Tuning a minibinder against a Nudix hydrolase domain

The target was a Nudix hydrolase domain-containing protein from Paraburkholderia. Its site combined an arginine-rich loop with a nearby helix and a leucine-bearing loop, and the binder was a 77-residue protein with three helices and a short tail. All structures here were computer models, and the binding outcomes were predicted from them rather than measured.

Target sequence: MKERATVICRRDDTVLFVRHRIRWPLPGGAVRANESPRQCAHRELEEETSLVAVSSAYLWQFVGFNKRHHVFIVEIADSADPQPRNEIRSCRGFVPRDIETLLVSVPTRSILELASGRRGHAWHWTTQRPRKAGSHDEHLPWQ

Starting binder: QFSKRQVKRLLREVKEVLEEEGREHGPNTRIYRALKRMIELLEKMLEAYNRGEDDIAPWEEEFLKLLDYVDRDHLDR

Backbone model:
């Protein structure tokens, strides 16, 4: 089973997404041999957006269609500005109401639904949940 | 099924992608032609919504096929 790491990177009330052609997935990619999912999360963030993670926390994992997805919340410097790299054509932060209308991949949609805490589904969270600390996020565009 | 809001967002975004493709590869590529058709389909969906209709399935179905063609390396594979 292939392993993937996916990044939730927040600034104010926005979440960072990347775009190659049309869809807007969250940053992430395949875990390499000899690297941990956390190392992969940090590496993929930098490779796709030029952002360097200051810290990260493991949120949860889930299995979807022959892949295990490891989800991290990542902190970056307050002044950091994403710059698309490699095959990424655009990086952008979106507020929750705009996220509802984004065309995203199936794994990204699943992650966003889990992160929103919608419905107490029967599936079991296998890892710690993120601690809430002031949940009012204001929409601010990434610079 | 796409909502009206989603159709409006996609229309803006696919037009931007069309401009990118045109600048980089010119207007005579298969991708450019597919993007133009995708825009036409979104316009038909929006027109239907503006008339108060909600059956956009035929246009949405063709759009999704073109999306898979255009954006095939898009996901966590």
């Amino acid at each position: 089973m292939k392993e993937r790491a996916t990044v939730i990177c927040r600034r104010d009330d926005t979440v960072l997404f990347v775009r190659h052609r049309i869809r807007w997935p969250l940053p992430g990619g395949a875990v390499r041999a000899n690297e941990s999912p956390r190392q992969c999360a940090h590496r993929e963030l930098e490779e796709e957006t030029s952002l360097v993670a200051v810290s990260s926390a493991y949120l949860w994992q889930f299995v979807g269609f022959n892949k295990r997805h490891h989800v991290f919340i990542v902190e970056i410097a307050d002044s950091a500005d994403p710059q698309p790299r490699n095959e990424i054509r655009s990086c952008r932060g979106f507020v929750p109401r705009d996220i509802e209308t984004l065309l995203v991949s199936v794994p990204t949609r699943s992650i966003l639904e889990l992160a929103s805490g919608r419905r107490g589904h029967a599936w079991h969270w296998t890892t710690q949940r993120p601690r809430k600390a002031g949940s009012h996020d204001e929409h601010l565009p990434w610079q | 099924q796409f909502s009206k809001r989603q159709v409006k967002r996609l229309l803006r975004e696919v037009k931007e992608v069309l401009e990118e493709e045109g600048r980089e590869h010119g207007p005579n590529t298969r991708i450019y032609r597919a993007l133009k058709r995708m825009i036409e389909l979104l316009e038909k969906m929006l027109e239907a919504y503006n008339r108060g209709e909600d059956d956009i399935a035929p246009w949405e179905e063709e759009f999704l096929k073109l999306l898979d063609y255009v954006d095939r390396d898009h996901l966590d594979r």

Each step mutated the incumbent, the best design so far.

The first step was Glu13→Asp, and carrying it, the binder was predicted to be stronger. In the first helix, the glutamate had only grazed the target's Trp24 and Leu102, whereas the shorter aspartate hydrogen-bonded to Trp24. It may simply have fitted better, though contacts also shifted elsewhere, with binder Arg9 losing its salt bridge to target Asp98. This design became the incumbent.

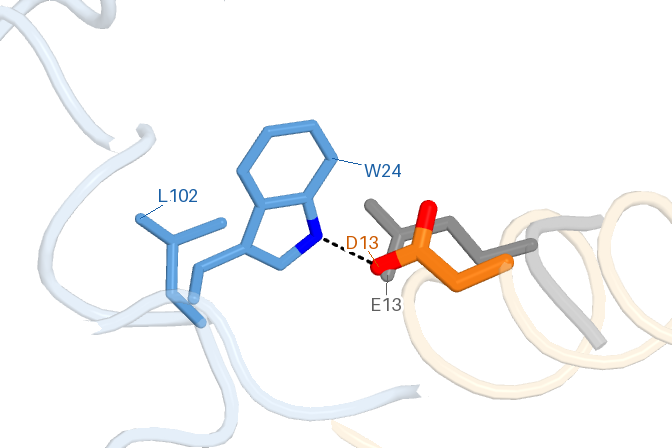
Glu13→Asp beside target Trp24 and Leu102, with the old side chain gray, the new one orange and target residues blue. Throughout, dashed lines are the polar contacts of just the one model drawn; the discussion ignores those that don't recur across predictions.

Next came Arg9→Gln, which was predicted to bind far more loosely. The arginine, one turn earlier in that helix, had rested against target Thr101 despite the like charge of target Arg92 nearby. Glutamine made no lasting contact, and binder Arg5 also lost its hold on target Arg97, Glu100 and Thr101. Position 9 seemed to help seat this end of the helix, and the arginine stayed.

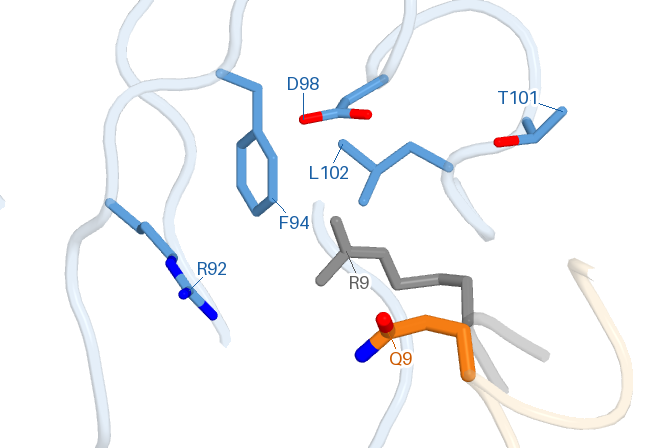
Arg9→Gln with target Arg92, Asp98, Thr101 and Leu102.

With Arg5→Gln + Gln6→Gly + Glu16→Gln + Leu35→Phe, predicted affinity fell sharply. Positions 5 and 6 let go of target Thr101, the former also giving up a salt bridge to Glu100, and position 16 lost one to target Arg92. In the second helix, Phe35 gained packing against target Ile22. The stripped first helix was a plausible cause, though no single mutation could be blamed, and all were dropped.

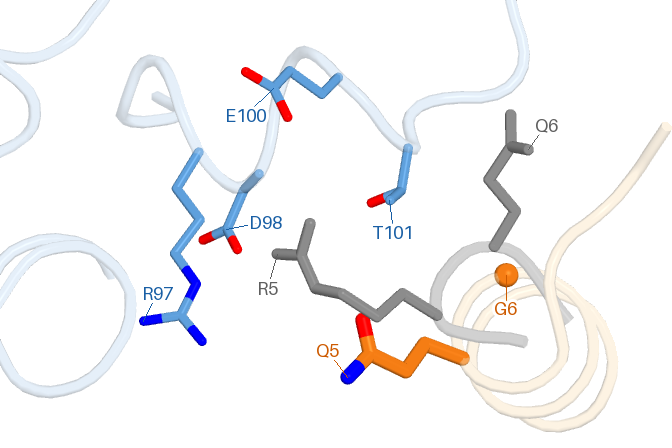
Arg5→Gln and Gln6→Gly with target Arg97, Asp98, Glu100 and Thr101.

Swapped into the incumbent, Gln6→Lys + Glu16→Ile + Val17→Ala + Leu67→Ala boosted predicted binding. Lys6 kept the glutamine's contact with target Thr101 and reached further, lying against Leu103 and hydrogen-bonding to the Leu102 backbone, as a long chain with a donor tip can. Ile16 gave up the salt bridge to target Arg92, and Ala17 only brushed target Arg21 and Ile22. In the third helix, Ala67 traded the leucine's packing for a backbone hydrogen bond to target Arg23. The credit belonged to the set, which was carried forward.

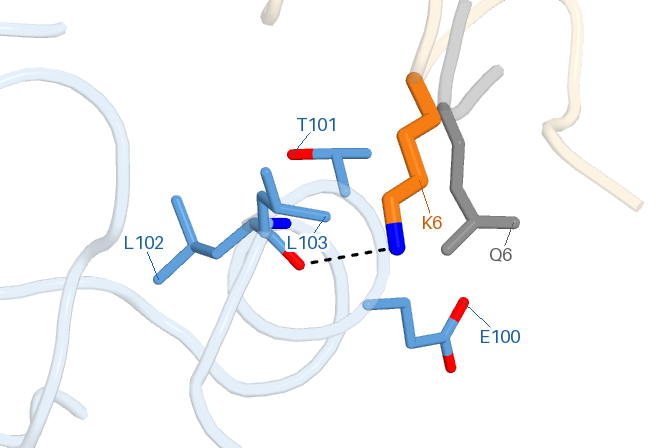
Gln6→Lys with target Thr101, Leu102 and Leu103.

Relative to this incumbent, Arg9→His + Asp68→Trp + His74→Tyr + Arg77→Asn was expected to bind about the same. His9 preserved the hydrogen bond and packing with target Thr101, which may explain why it was tolerated where glutamine was not. Tyr74 sat against target His20 and Glu87 as before. Yet Trp68 lost a salt bridge to target Arg23, and the terminal Asn77 lost a network involving target Gly28, Glu48, Ser105 and Thr108. The contacts did not explain why this cost so little. The incumbent stood.

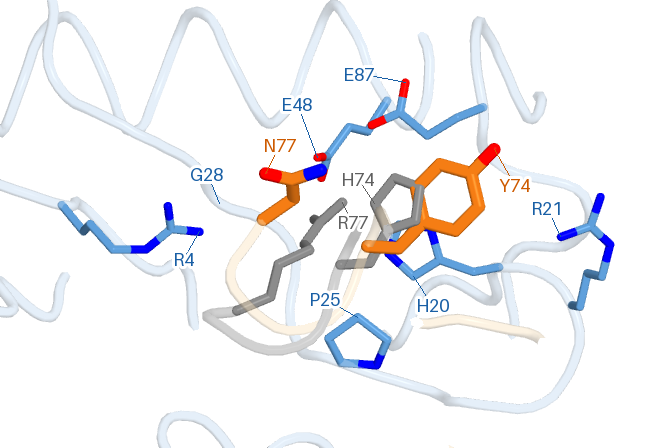
Arg77→Asn and His74→Tyr with target Arg4, His20, Gly28, Glu48 and Glu87.

Carrying Asp13→Trp + Asp68→Gln + Asp71→Tyr + His74→Gln, the binder was predicted to be far weaker and was set aside. It had no reliable modeled placement, so its contacts could not be read. Asp13 had bonded to target Trp24, and Asp68 and Asp71 had both paired with target Arg23. Removing three acids beside a basic loop, two of them for bulky rings, could have spoiled both charge and shape.

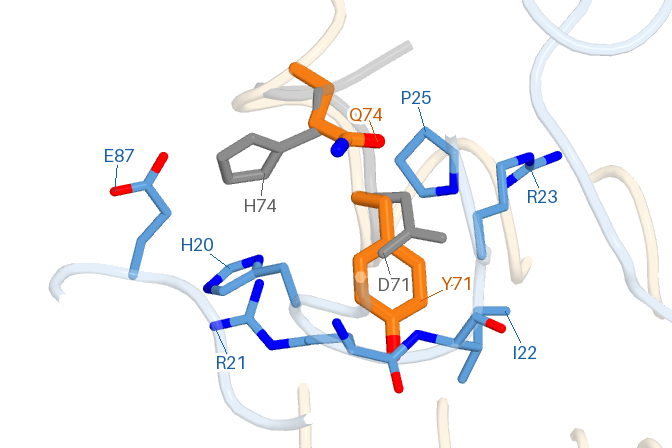
Asp71→Tyr and His74→Gln, laid onto the earlier design's pose, with target His20, Arg21, Ile22, Arg23 and Glu87.

The following step, Leu35→Phe + Ala67→Ile, was indistinguishable from the incumbent in predicted affinity. Phe35 leaned on target Arg21 and Ile22, and Ile67 met target Ile22 and Leu103 in place of the alanine's backbone bond. Meanwhile binder Ile31 and Val70 lost packing on the Arg21–Ile22 loop, so the added bulk may only have redistributed contact. Neither mutation was kept.

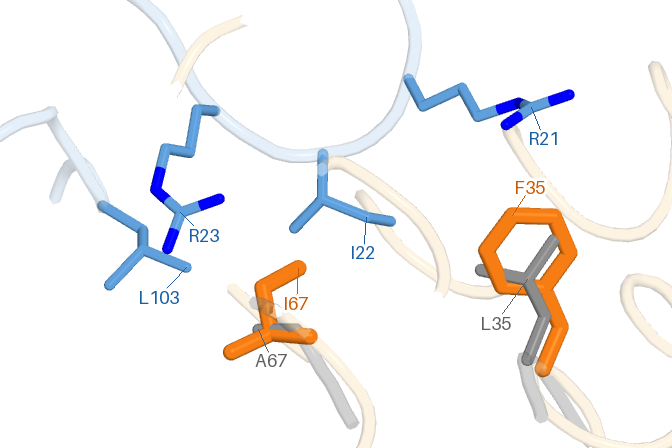
Ala67→Ile and Leu35→Phe with target Arg21, Ile22, Arg23 and Leu103.

For Arg9→Glu + Glu24→Met + Ile31→Leu + Leu35→Met, computed affinity was greatly diminished. Although an acid might seem a good partner for target Arg92, Glu9 found no stable contact, and binder Arg5 and Lys6 also stopped packing against target Thr101. Met24 reduced a salt bridge with target Arg89 to plain packing, while Leu31 and Met35 lay against target Arg21. The pattern echoed Arg9→Gln, though the other mutations could have contributed. The set was discarded.

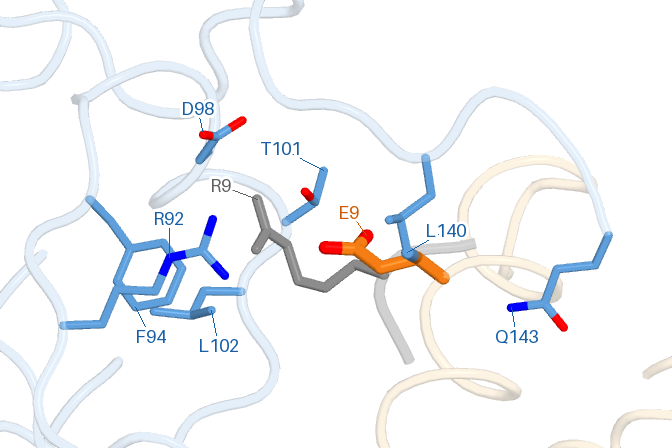
Arg9→Glu with target Arg92, Phe94, Asp98, Thr101 and Leu102.

Introducing Arg9→Glu + Val14→Thr + Glu20→Arg + Glu21→Gln, all in the first helix, severely impaired predicted binding. No trustworthy arrangement emerged. Binder Glu20 had paired with target Arg19 and touched Arg89, so an arginine there would probably be repelled, while Val14 and Glu21 had only skimmed the target. With Glu9 present again, the charge reversal at 20 could not be judged alone. The incumbent remained.

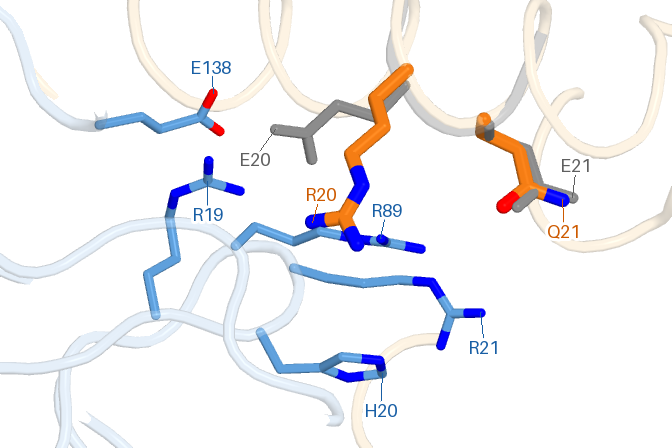
Glu20→Arg and Glu21→Gln, laid onto the earlier design's pose, with target Arg19, His20, Arg21 and Arg89.

Compared with the incumbent, Glu20→Tyr + Asp71→Glu was predicted to bind far worse, and the binder docked differently. Tyr20 left target Arg19 and Arg89 for Arg109, Glu113 and Trp123. Glu71 left target Arg23 for the stretch from Gly64 to His69. Losing the charge at 20, lengthening the acid at 71, or both had apparently undermined the original placement. Neither was retained.

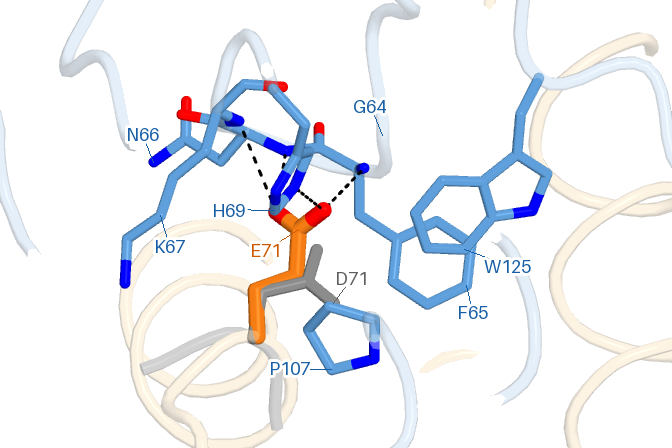
Asp71→Glu, with the old binder laid onto the new pose, beside target Gly64, Phe65, Asn66, Lys67 and His69.

Carrying Asp13→Gly + Leu64→Met, the binder was no different in computed strength, and the incumbent stayed. Gly13 lost the hydrogen bond to target Trp24, while Met64 in the third helix settled against target Leu103, which the leucine had hardly reached. Either these effects offset each other, or the first step's gain had owed more to removing glutamate than to the new bond.

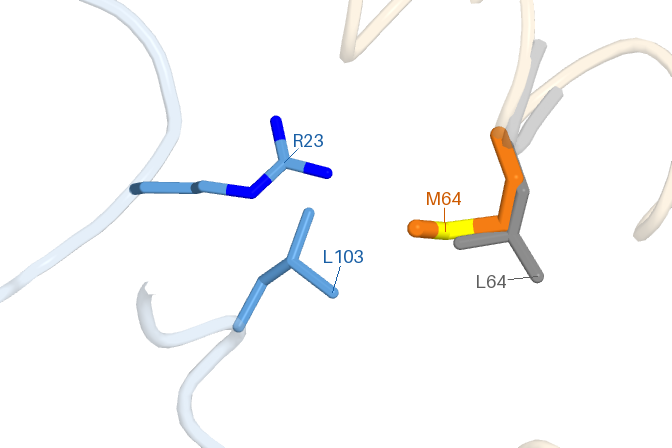
Leu64→Met with target Arg23 and Leu103.

Then came Ile16→Glu + Pro27→Lys + Leu75→Ala + Asp76→Lys, predicted to be roughly level with the incumbent. Glu16 formed a salt bridge to target Arg19, and loop position 27 stayed clear of the target. In the tail, Ala75 lost contact with target Arg23, and Lys76 lost salt bridges to target Arg4 and Lys67 but kept a backbone bond to Arg4. The tail appeared tolerant even of a charge reversal. Nothing was carried forward.

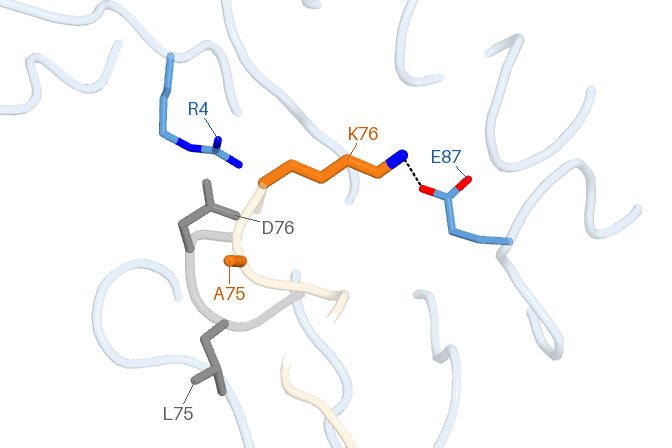
Asp76→Lys and Leu75→Ala, with the old binder laid onto the new pose, near target Arg4 and Glu87.

Under Val14→Ser + Phe63→Tyr + Val70→Thr + His74→Glu, predicted affinity dropped steeply, and the model could not place the binder with confidence. Val14 and Val70 had faced target Ile22, and Phe63 had grazed target Leu103, so each of their replacements added a hydroxyl beside a hydrophobic side chain. Glu74 put an acid where histidine had touched target Glu87. Any of these could have hurt, and all were rejected.

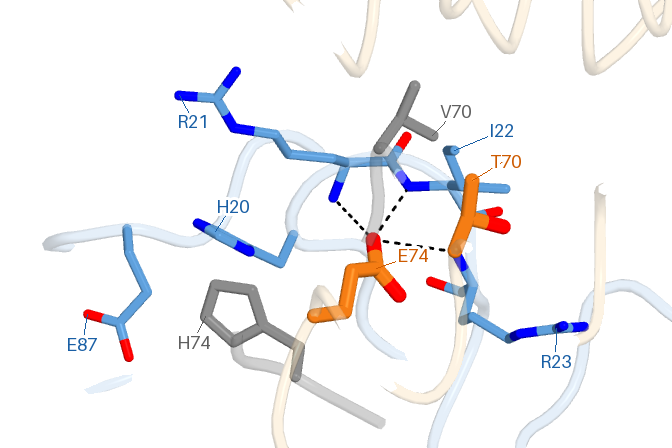
His74→Glu and Val70→Thr with target His20, Arg21, Ile22, Arg23 and Glu87.

Swapped in alone, Asp76→Asn did not appreciably alter predicted binding and was not adopted. Asparagine kept the backbone hydrogen bond to target Arg4 but lost the salt bridges to Arg4 and Lys67. Together with the lysine variant, this suggested that the charge at 76 contributed little, as is common for ion pairs on flexible tails.

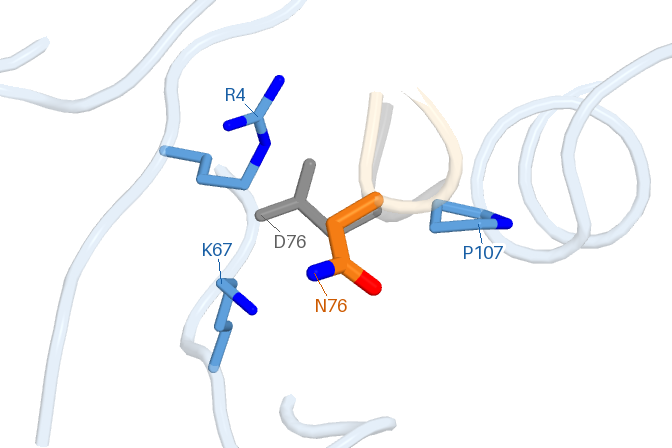
Asp76→Asn with target Arg4, Lys67 and Pro107.

Relative to the incumbent, Leu10→Val + His74→Ala was predicted to bind better. Val10 in the first helix drew back from target Leu103, and binder Phe63 now packed there. Ala74 kept target His20 and exchanged Glu87 for Arg23. Binder Ala17 and Asp71 gained contacts with target Arg21, although Asp71 lost its salt bridge to Arg23. Smaller side chains may have let the binder settle closer, but their effects were not separated. The pair entered the incumbent.

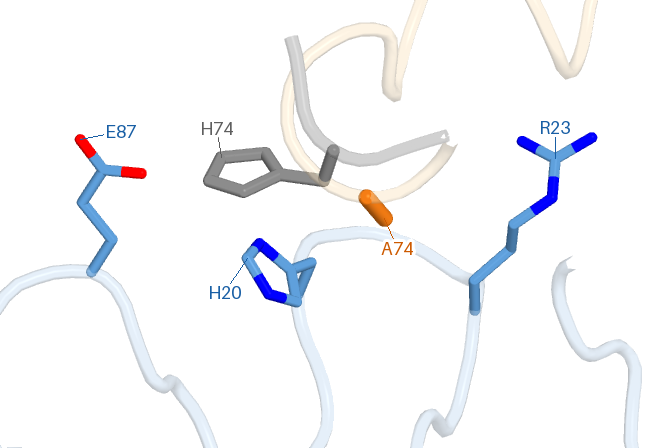
His74→Ala with target His20, Arg23 and Glu87.

Carrying Val10→Ile + Asp73→Glu + Leu75→Glu + Asp76→Asn, the binder was expected to be about as strong as the incumbent. Ile10 restored packing on target Leu103. Tail positions 73 and 75 lost their faint contacts, and Asn76 released target Arg4 and Lys67, again suggesting that this stretch mattered little. The incumbent was unchanged.

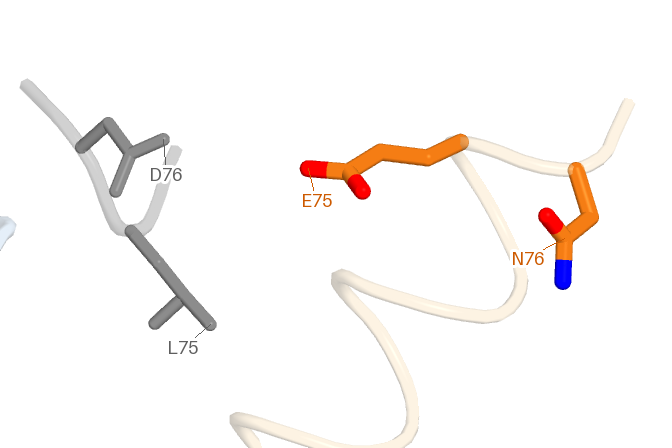
Asp76→Asn and Leu75→Glu, with the old binder laid onto the new pose and no target residue close enough to draw.

The best design overall therefore carried Gln6→Lys + Leu10→Val + Glu13→Asp + Glu16→Ile + Val17→Ala + Leu67→Ala + His74→Ala. It was predicted to bind far better than the start, with a confidently modeled interface.

Final binder: QFSKRKVKRVLRDVKIALEEEGREHGPNTRIYRALKRMIELLEKMLEAYNRGEDDIAPWEEEFLKLADYVDRDALDR

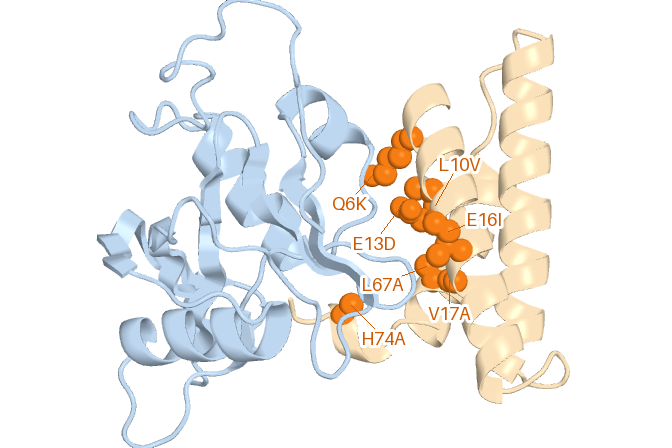
The whole final complex, with the target pale blue, the binder pale orange and side chains that differ from the start as orange spheres.

The predictions favored a binder that held two neighboring patches. Around target Thr101 and Leu103, they favored long, hydrogen-bonding side chains such as binder Arg5 and Lys6, flanked by hydrophobic Phe2 and Phe63. Binder position 9 apparently needed to stay on Thr101, as arginine and histidine did. Along the target's Arg19–Trp24 loop and Arg89, they favored acids at binder positions 20 and 24, an aspartate at 71 bonding to the loop's backbone, aspartate over glutamate at 13, and nonpolar Val14 and Val70 against Ile22. Compact side chains at 10, 17, 67 and 74 belonged to improved designs, though always in combination.

The predictions argued against glutamine at binder position 9 and, less directly because the mutations came in groups, against glutamate there, stripping positions 5 and 6, replacing Glu20 or Asp71, and adding polar groups beside target Ile22. Extra bulk at binder positions 35 and 67 brought no predicted gain, and the tail's salt bridges at 76 and 77 seemed to matter less than they looked.